# A minibinder at the strand edge of an NTF2 fold protein

The target is an NTF2 fold immunity protein domain-containing protein from Flavobacteriaceae, and the sequence used here may be one domain of it. The site consists of a β-strand, its neighbouring loops and a helical patch where acidic residues surround a tryptophan.

Target sequence: MTETEQTLRQRFTAFLQAMYNWETEANRVDEEEVEKKKTLSWEDFCDKQTELRTPIYKEYVTNRERKNGGPEYTSHGFPPNYDPSKETITEVQITGKKASIFTDRVYAGMNYKREYKYKLVEGRWLLDTIKEQYLPENRDPEKWKSVII

Starting binder, 73 residues: MLPEFIPYTVIAKKGKSFIEMSVLIVRDENGKYPGPYKKTSSKKGSDPNFDKIKERLKKRIERAIKKVEELNK

Here is the predicted structure of the unmutated complex.
Amino acid sequence: MTETEQTLRQRFTAFLQAMYNWETEANRVDEEEVEKKKTLSWEDFCDKQTELRTPIYKEYVTNRERKNGGPEYTSHGFPPNYDPSKETITEVQITGKKASIFTDRVYAGMNYKREYKYKLVEGRWLLDTIKEQYLPENRDPEKWKSVII
Amino acid sequence: MLPEFIPYTVIAKKGKSFIEMSVLIVRDENGKYPGPYKKTSSKKGSDPNFDKIKERLKKRIERAIKKVEELNK
């Protein structure tokens, strides 16, 4: 395995872990402080999540305008949107300044394949696009859909 | 048996503000129901009624879950 591929795999895993950690704490705060204790308004909760997500996106995701994405677009709940224990790398492709990481993913007991598309930007591999397909035994495996990031 | 899922989603959008609440009801390969999976997705704008809109959507989701649970009795 090349040094470039090792770095890309490490950055991918770190992204999944960071998003998992963020969502897990966000779920706890939502349940405890917003819903149960009512010590935090929904507006303030959302502002805080944008603040917490911003450094993750700055480190790992390409800096472009995203209509329905970016750090201000939060999504949290159960199961986690990114879970390192539920996703396994199956293939890595690197071609010049672009790369793809393919995974097998389990979400809510359902099997998916994902493609994480990367760009090399100023010496760092940044995640640009995620595609996925739902692959039950009887579903069409050729259909890929974009995932909001 | 193949997994089966029933998505139920409510969305409110006003100006730049956006909130989506969804429930995914999943029966696994063995026909078991592990429970409703809830997600909240949002992008906050400056709408002063955003919290009130969120509470209305939450009530719709809770009603939908209750109806599904009653059908499973």

All structures and changes in binding described here are computed, not measured. The binder's third strand pairs with target Thr74, His76 and Phe78, while its helix lies against target Trp42. Each design is made from, and compared with, the best one so far, which we call the reference.

## The paired strand and its flanks

Under the I25F and K39N mutations, interaction with the target is predicted to be favoured. Binder position 25, in the second strand, has no stable contact before or after. In the third strand, Lys39 gives up a salt bridge to target Glu23 and contacts with Gly77, Pro79, Asn81 and Tyr107. The binder shifts, and Asn39 takes over from Lys38 in pairing with the target Phe78 backbone. The new seating may explain the gain, though neither mutation is tested alone. This design becomes the reference.

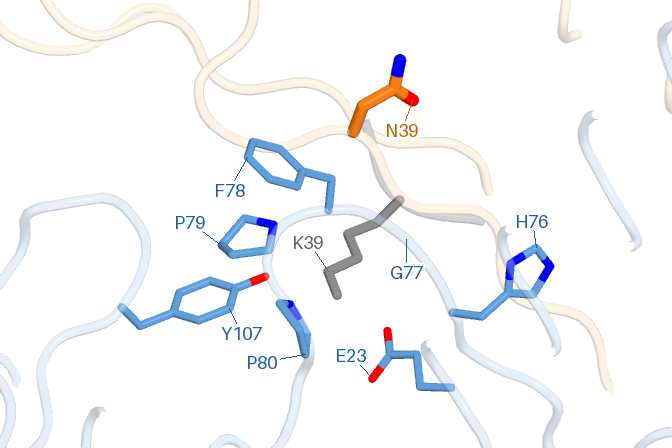
K39N near target Glu23, Phe78 and Tyr107, with the old side chain in gray, the new one in orange and target residues in blue. Throughout, dashed lines are the polar contacts of just the one model drawn; only those that persist from model to model count as bonds in the text.

For this binder, S42D with D51E is expected to hinder binding severely. Third-strand Ser42 hydrogen-bonds to target Tyr73 and Ser75, and helix residue Asp51 to the backbone of target Trp42 and Glu43. The mutant cannot be placed reliably. Extra negative charge near an acidic surface could be responsible, as could a glutamate too long for those backbone bonds.

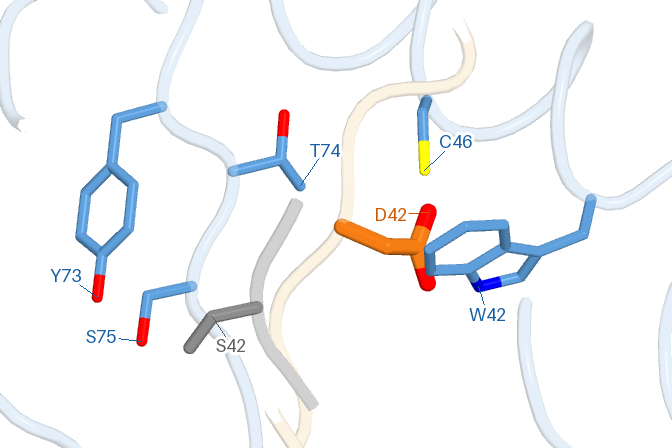
S42D laid onto the reference pose, near target Trp42, Tyr73 and Ser75.

With F5L introduced, predicted affinity rises. Phe5, in the binder's first strand, rests against target Met110, whereas Leu5 has no lasting contact. The binder shifts again: Lys38 recovers its backbone bond to target Phe78, Tyr37 meets target Pro79, and Asn39 bonds to target Ser75. Removing the ring perhaps lets the paired strand settle better. F5L is carried forward.

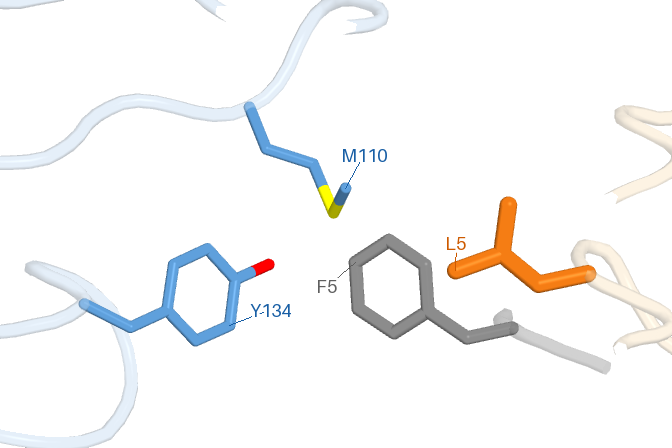
F5L beside target Met110 and Tyr134.

## Around target Trp42 and its acidic neighbours

With N39Q and K54Y, the modelled interaction is strongly disfavoured. Gln39 exchanges hydrogen bonds to target Ser75 and Asn81 for backbone pairing with Phe78 as the binder moves. On the helix, Lys54 lies against target Trp42 and forms salt bridges with Asp30 and Glu35. Tyrosine still covers that tryptophan, touches target Val34 and hydrogen-bonds to Asp30, but it lacks the charge, a plausible source of the loss.

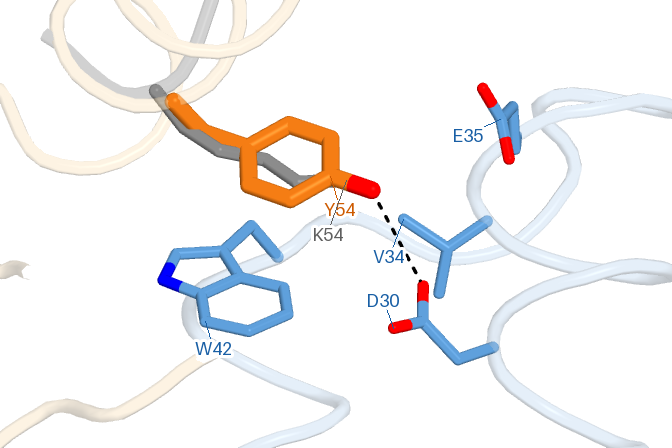
K54Y among target Asp30, Val34, Glu35 and Trp42.

Combining K38I with K54Y is predicted to hinder binding greatly. The binder is displaced, and neither new residue holds a contact, so the bond from position 38 to target Phe78 goes along with the Lys54 salt bridges. K54Y is common to this design and the last, which makes it the likelier cause without isolating it.

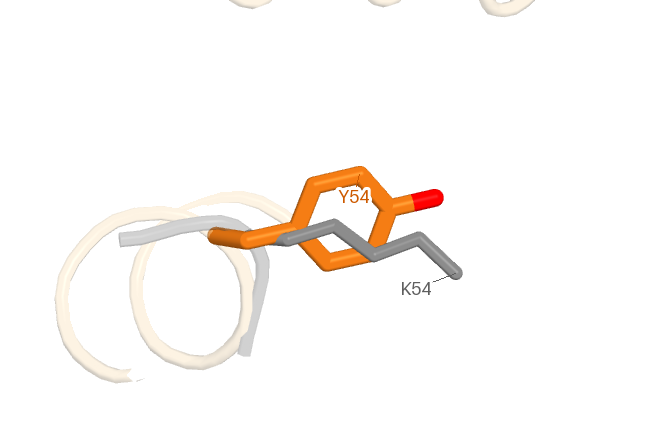
K54Y with the old binder laid onto the new pose, and no target residue near enough to draw.

With S42I and F50K introduced, computed affinity falls sharply. Ile42 keeps the backbone bond to target Thr74 and adds packing against Trp42 and Cys46. On the helix, Phe50 covers target Trp42, Glu43 and Cys46, while Lys50 touches the tryptophan and forms a salt bridge with Glu43. These reasonable-looking contacts do not readily explain the fall, although an aromatic ring is gone and binder Thr40 loses its packing against target Trp42 and His76.

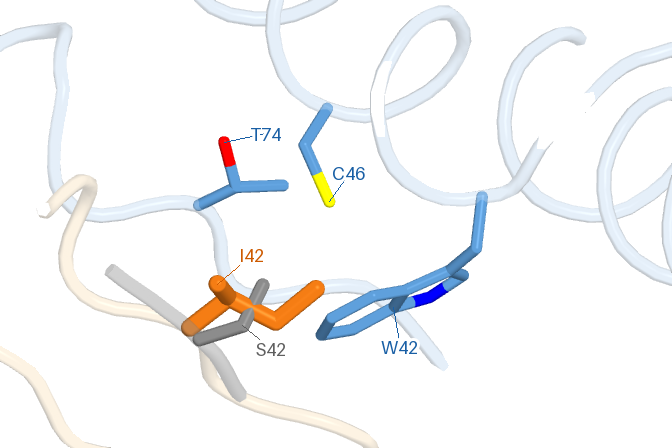
S42I next to target Trp42, Cys46 and Thr74.

Under the I19V and K44E variant, binding is expected to be disfavoured. Second-strand Val19 makes fuller contact with target Trp42 than isoleucine does. Loop residue Lys44, however, surrenders salt bridges to target Glu43 and Asp47, and Glu44 only grazes target Glu72. Repulsion from these acids is a reasonable reading.

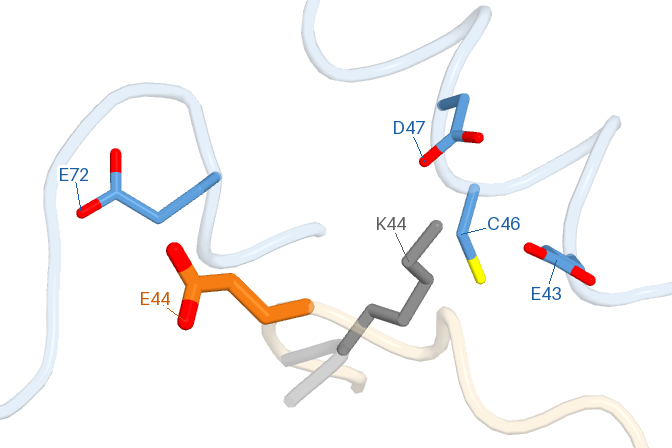
K44E with target Glu43, Asp47 and Glu72.

On its own, K54E hinders predicted binding severely. A carboxylate replaces the amine that bridges target Asp30 and Glu35, and no dependable complex emerges. Here the effect belongs to one mutation, most likely because it turns attraction to both acids into repulsion.

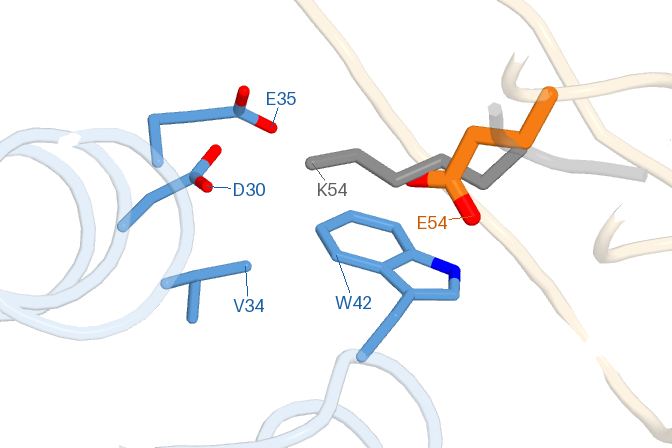
K54E superimposed on the reference pose, by target Asp30, Glu35 and Trp42.

With L24Y and K44R, modelled affinity holds steady. In the second strand, Leu24 packs against target Met110, while Tyr24 just brushes target Tyr107. Arg44 keeps the salt bridge to target Asp47, bonds to the Glu43 backbone and spreads onto Trp42 and Cys46, but binder Thr40 loses packing. The gains and losses may cancel, and the reference stays.

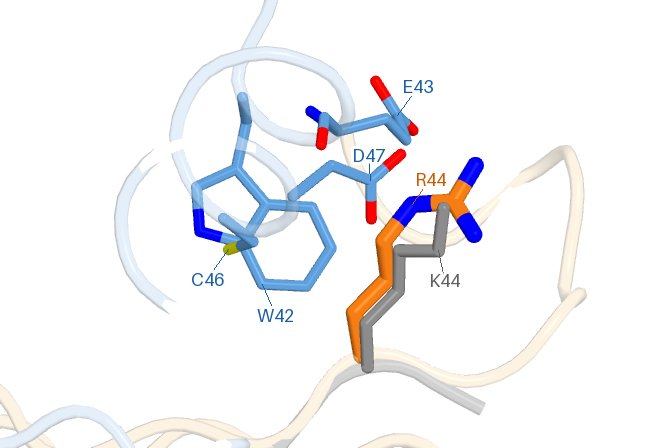
K44R against target Trp42, Glu43, Cys46 and Asp47.

## The flanks of the sheet and the helix face

Under Y37K, interaction with the target is predicted to be essentially unaffected. Third-strand Tyr37 lies against target Phe78, Pro79 and Ala108, and lysine settles against Tyr107 and Ala108 instead. Its long aliphatic stem apparently substitutes for the ring. The mutation is not kept.

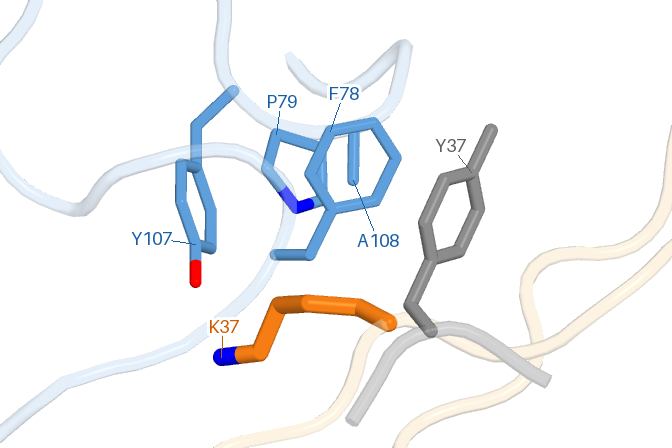
Y37K near target Phe78, Pro79, Tyr107 and Ala108.

F18V together with K43I is computed to hinder binding badly. In the reference, second-strand Phe18 packs against target Tyr73, and third-strand Lys43 bonds to the backbone of target Lys67. Valine has less reach than the ring, and isoleucine has no side-chain donor. The mutant has no convincing placement, and either change could contribute.

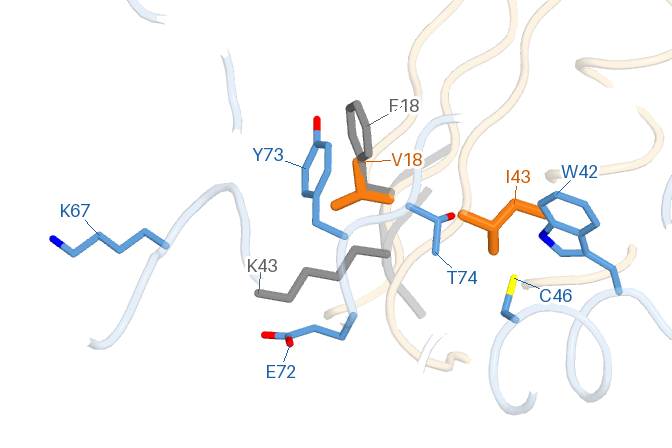
K43I and F18V laid onto the reference pose, with target Lys67, Glu72 and Tyr73.

With F18A alone, predicted affinity drops steeply. A methyl group replaces the ring that meets target Tyr73, and again the bound position is uncertain. This isolates binder Phe18 as important, probably through aromatic packing, and suggests that its loss also matters in the preceding design.

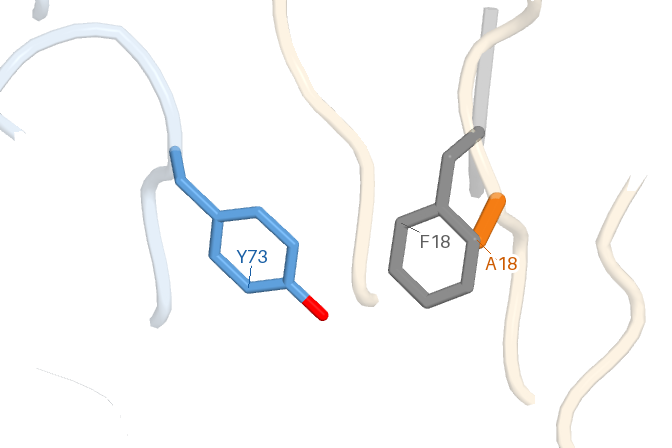
F18A overlaid on the reference pose, opposite target Tyr73.

Under L24P and D51G, the computed interaction is heavily disfavoured. Binder Leu24 normally touches target Met110, and Asp51 bonds to the backbone of target Trp42 and Glu43, but the mutant yields no trustworthy complex. Proline in a strand and glycine in a helix both tend to destabilise a fold, so the damage may extend beyond those contacts.

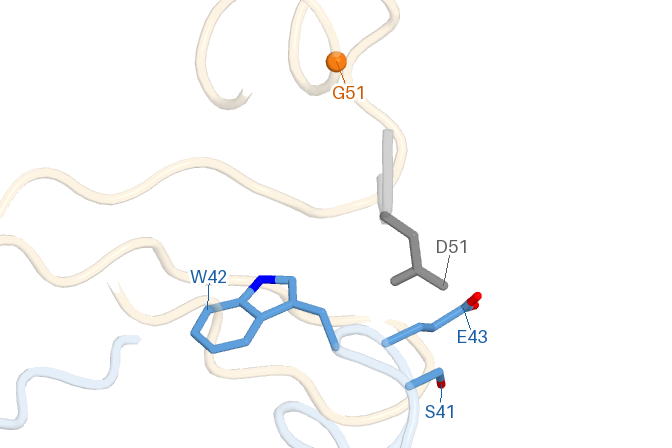
D51G laid onto the reference pose, beside target Ser41, Trp42 and Glu43.

For this binder, D51Q with K54E is expected to hinder binding greatly. The binder moves, and both helix positions lose their hold on the patch around target Trp42. The salt bridge from binder Lys44 to target Glu43 also breaks. Since K54E alone causes a large predicted loss, we learn little about Gln51.

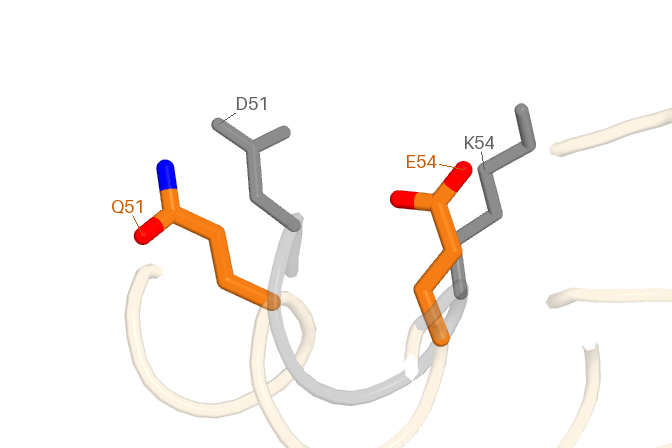
D51Q and K54E with the old binder laid onto the new pose, and no target residue within drawing range.

## The two ends of the strand pairing

With N39Y and K44T introduced, predicted affinity is about unchanged. In a shifted pose, Tyr39 pairs with the target Phe78 backbone in place of asparagine's bonds to Ser75 and Asn81. Thr44 only skims target Glu72 and Tyr73. The lost Lys44 salt bridges therefore seem dispensable, unless the tyrosine compensates. Neither mutation is retained.

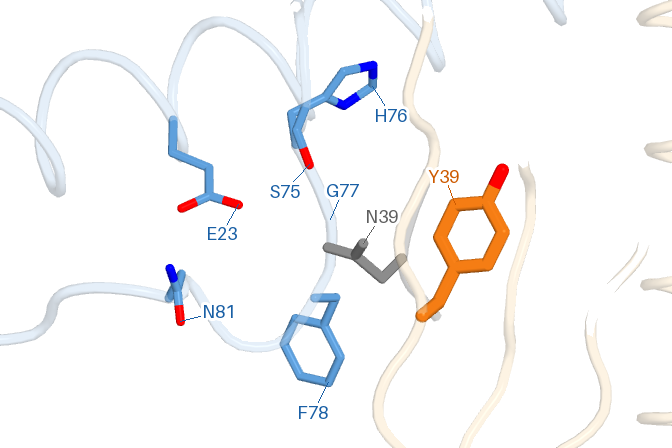
N39Y among target Glu23, Ser75, Phe78 and Asn81.

Under K38Y and N39R, the modelled interaction is favoured. Tyr38 preserves the backbone bond to target Phe78 and adds packing against Gly77 and Phe78. Where Asn39 bonds only to target Ser75 and Asn81, Arg39 forms a salt bridge with target Glu23, hydrogen-bonds to Ser75, Tyr107 and the Pro79 backbone, and lies against His76 and Asn81. Arginine's reach and multiple donors appear to suit this polar pocket, though the credit belongs to the pair. Both enter the reference.

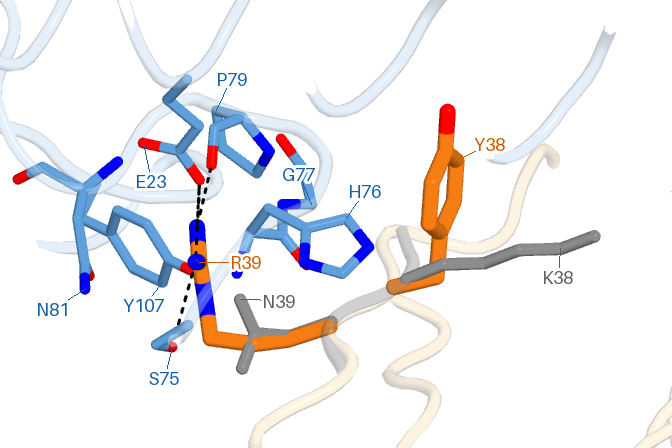
N39R and K38Y with target Glu23, Ser75, Gly77, Pro79 and Tyr107.

L5Y is predicted to be binding-neutral. Binder Leu5 now grazes target Met110, and tyrosine makes similarly glancing contact with Met110 and Tyr134. Neither seems to bury much surface at this rim, and leucine stays.

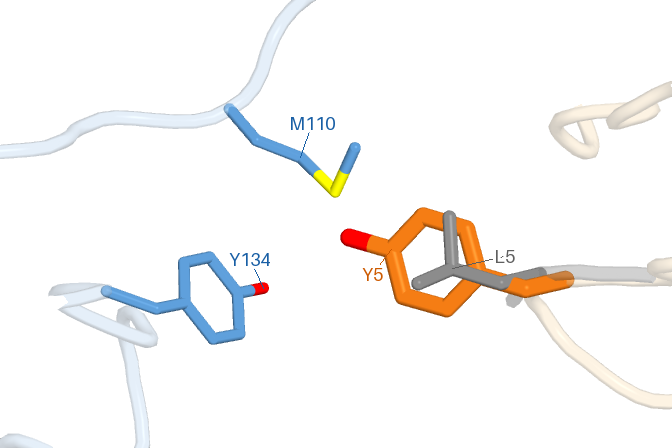
L5Y near target Met110 and Tyr134.

With Y37K and R39N, computed affinity falls. Lys37 retains packing against target Pro79 and Ala108 but not Phe78. Asn39 returns to bonding with target Ser75 and Asn81, giving up the links to Glu23, Tyr107 and Pro79. Y37K alone is neutral in the earlier reference, so losing the arginine is the more probable cause.

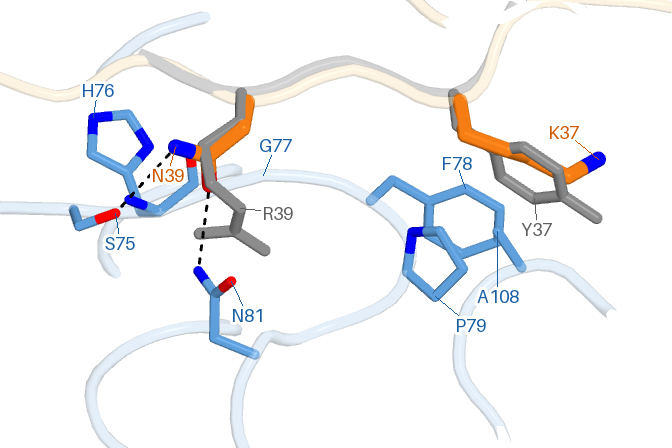
R39N and Y37K alongside target Ser75, Phe78, Pro79, Asn81 and Ala108.

Under R39H and K44G, binding is expected to be largely unaffected. His39 replaces the salt bridge to target Glu23 with a hydrogen bond, keeps the bonds to Tyr107 and the Pro79 backbone, and packs along His76 to Pro79. Gly44 loses the salt bridges to target Glu43 and Asp47. Histidine seems a workable stand-in, and the binder loop again looks tolerant. The reference is unchanged.

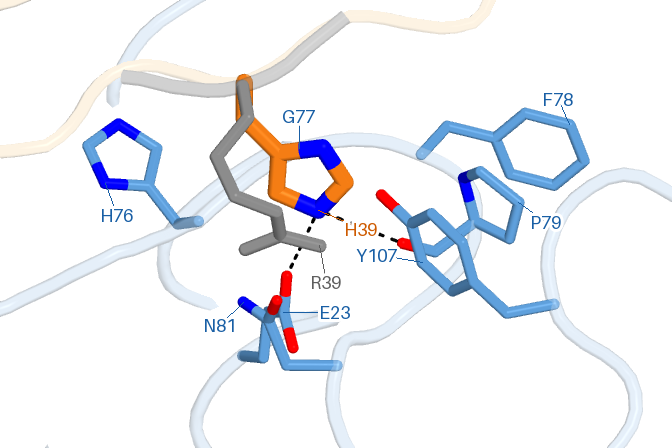
R39H surrounded by target Glu23, His76, Pro79 and Tyr107.

## The interface as a whole

The best design is the one that introduces K38Y and N39R. Relative to the start it carries F5L, I25F, K38Y and K39R. Its predicted binding is far better, and its interface is modelled with confidence.

Final binder: MLPELIPYTVIAKKGKSFIEMSVLFVRDENGKYPGPYYRTSSKKGSDPNFDKIKERLKKRIERAIKKVEELNK

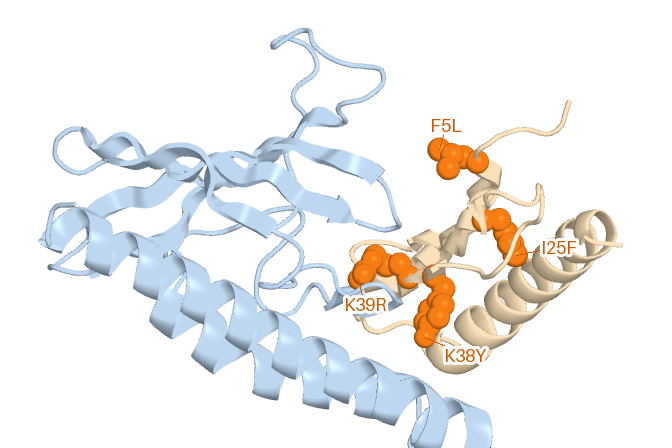
The final complex, with the target in pale blue, the binder in pale orange and side chains that differ from the start as orange spheres.

The predictions favour a binder strand whose positions 38, 40 and 42 pair with the backbone of target Phe78, His76 and Thr74. Along it, the best combination is an aromatic Tyr38 with a long hydrogen-bond donor, Arg39, reaching target Glu23 and Tyr107; histidine appears to serve at 39 too. The clearest side-chain requirements lie off that strand: an aromatic ring at binder position 18 against target Tyr73, and a lysine at 54 that crosses target Trp42 to meet Asp30 and Glu35.

They also favour keeping the binder's small Ser42, aromatic Phe50 and backbone-bonding Asp51, though that evidence comes only from paired mutations. There is more freedom at binder position 37, which accepts lysine, and at 5, where leucine improves on phenylalanine and tyrosine matches leucine. Position 44 tolerates arginine, threonine or glycine in the combinations tried. The things to avoid are shrinking Phe18, removing the positive charge at 54, probably putting proline or glycine into the binder's strands and helix, and presenting new carboxylates to the acidic patch, most clearly at binder position 54 and possibly at 42 and 44.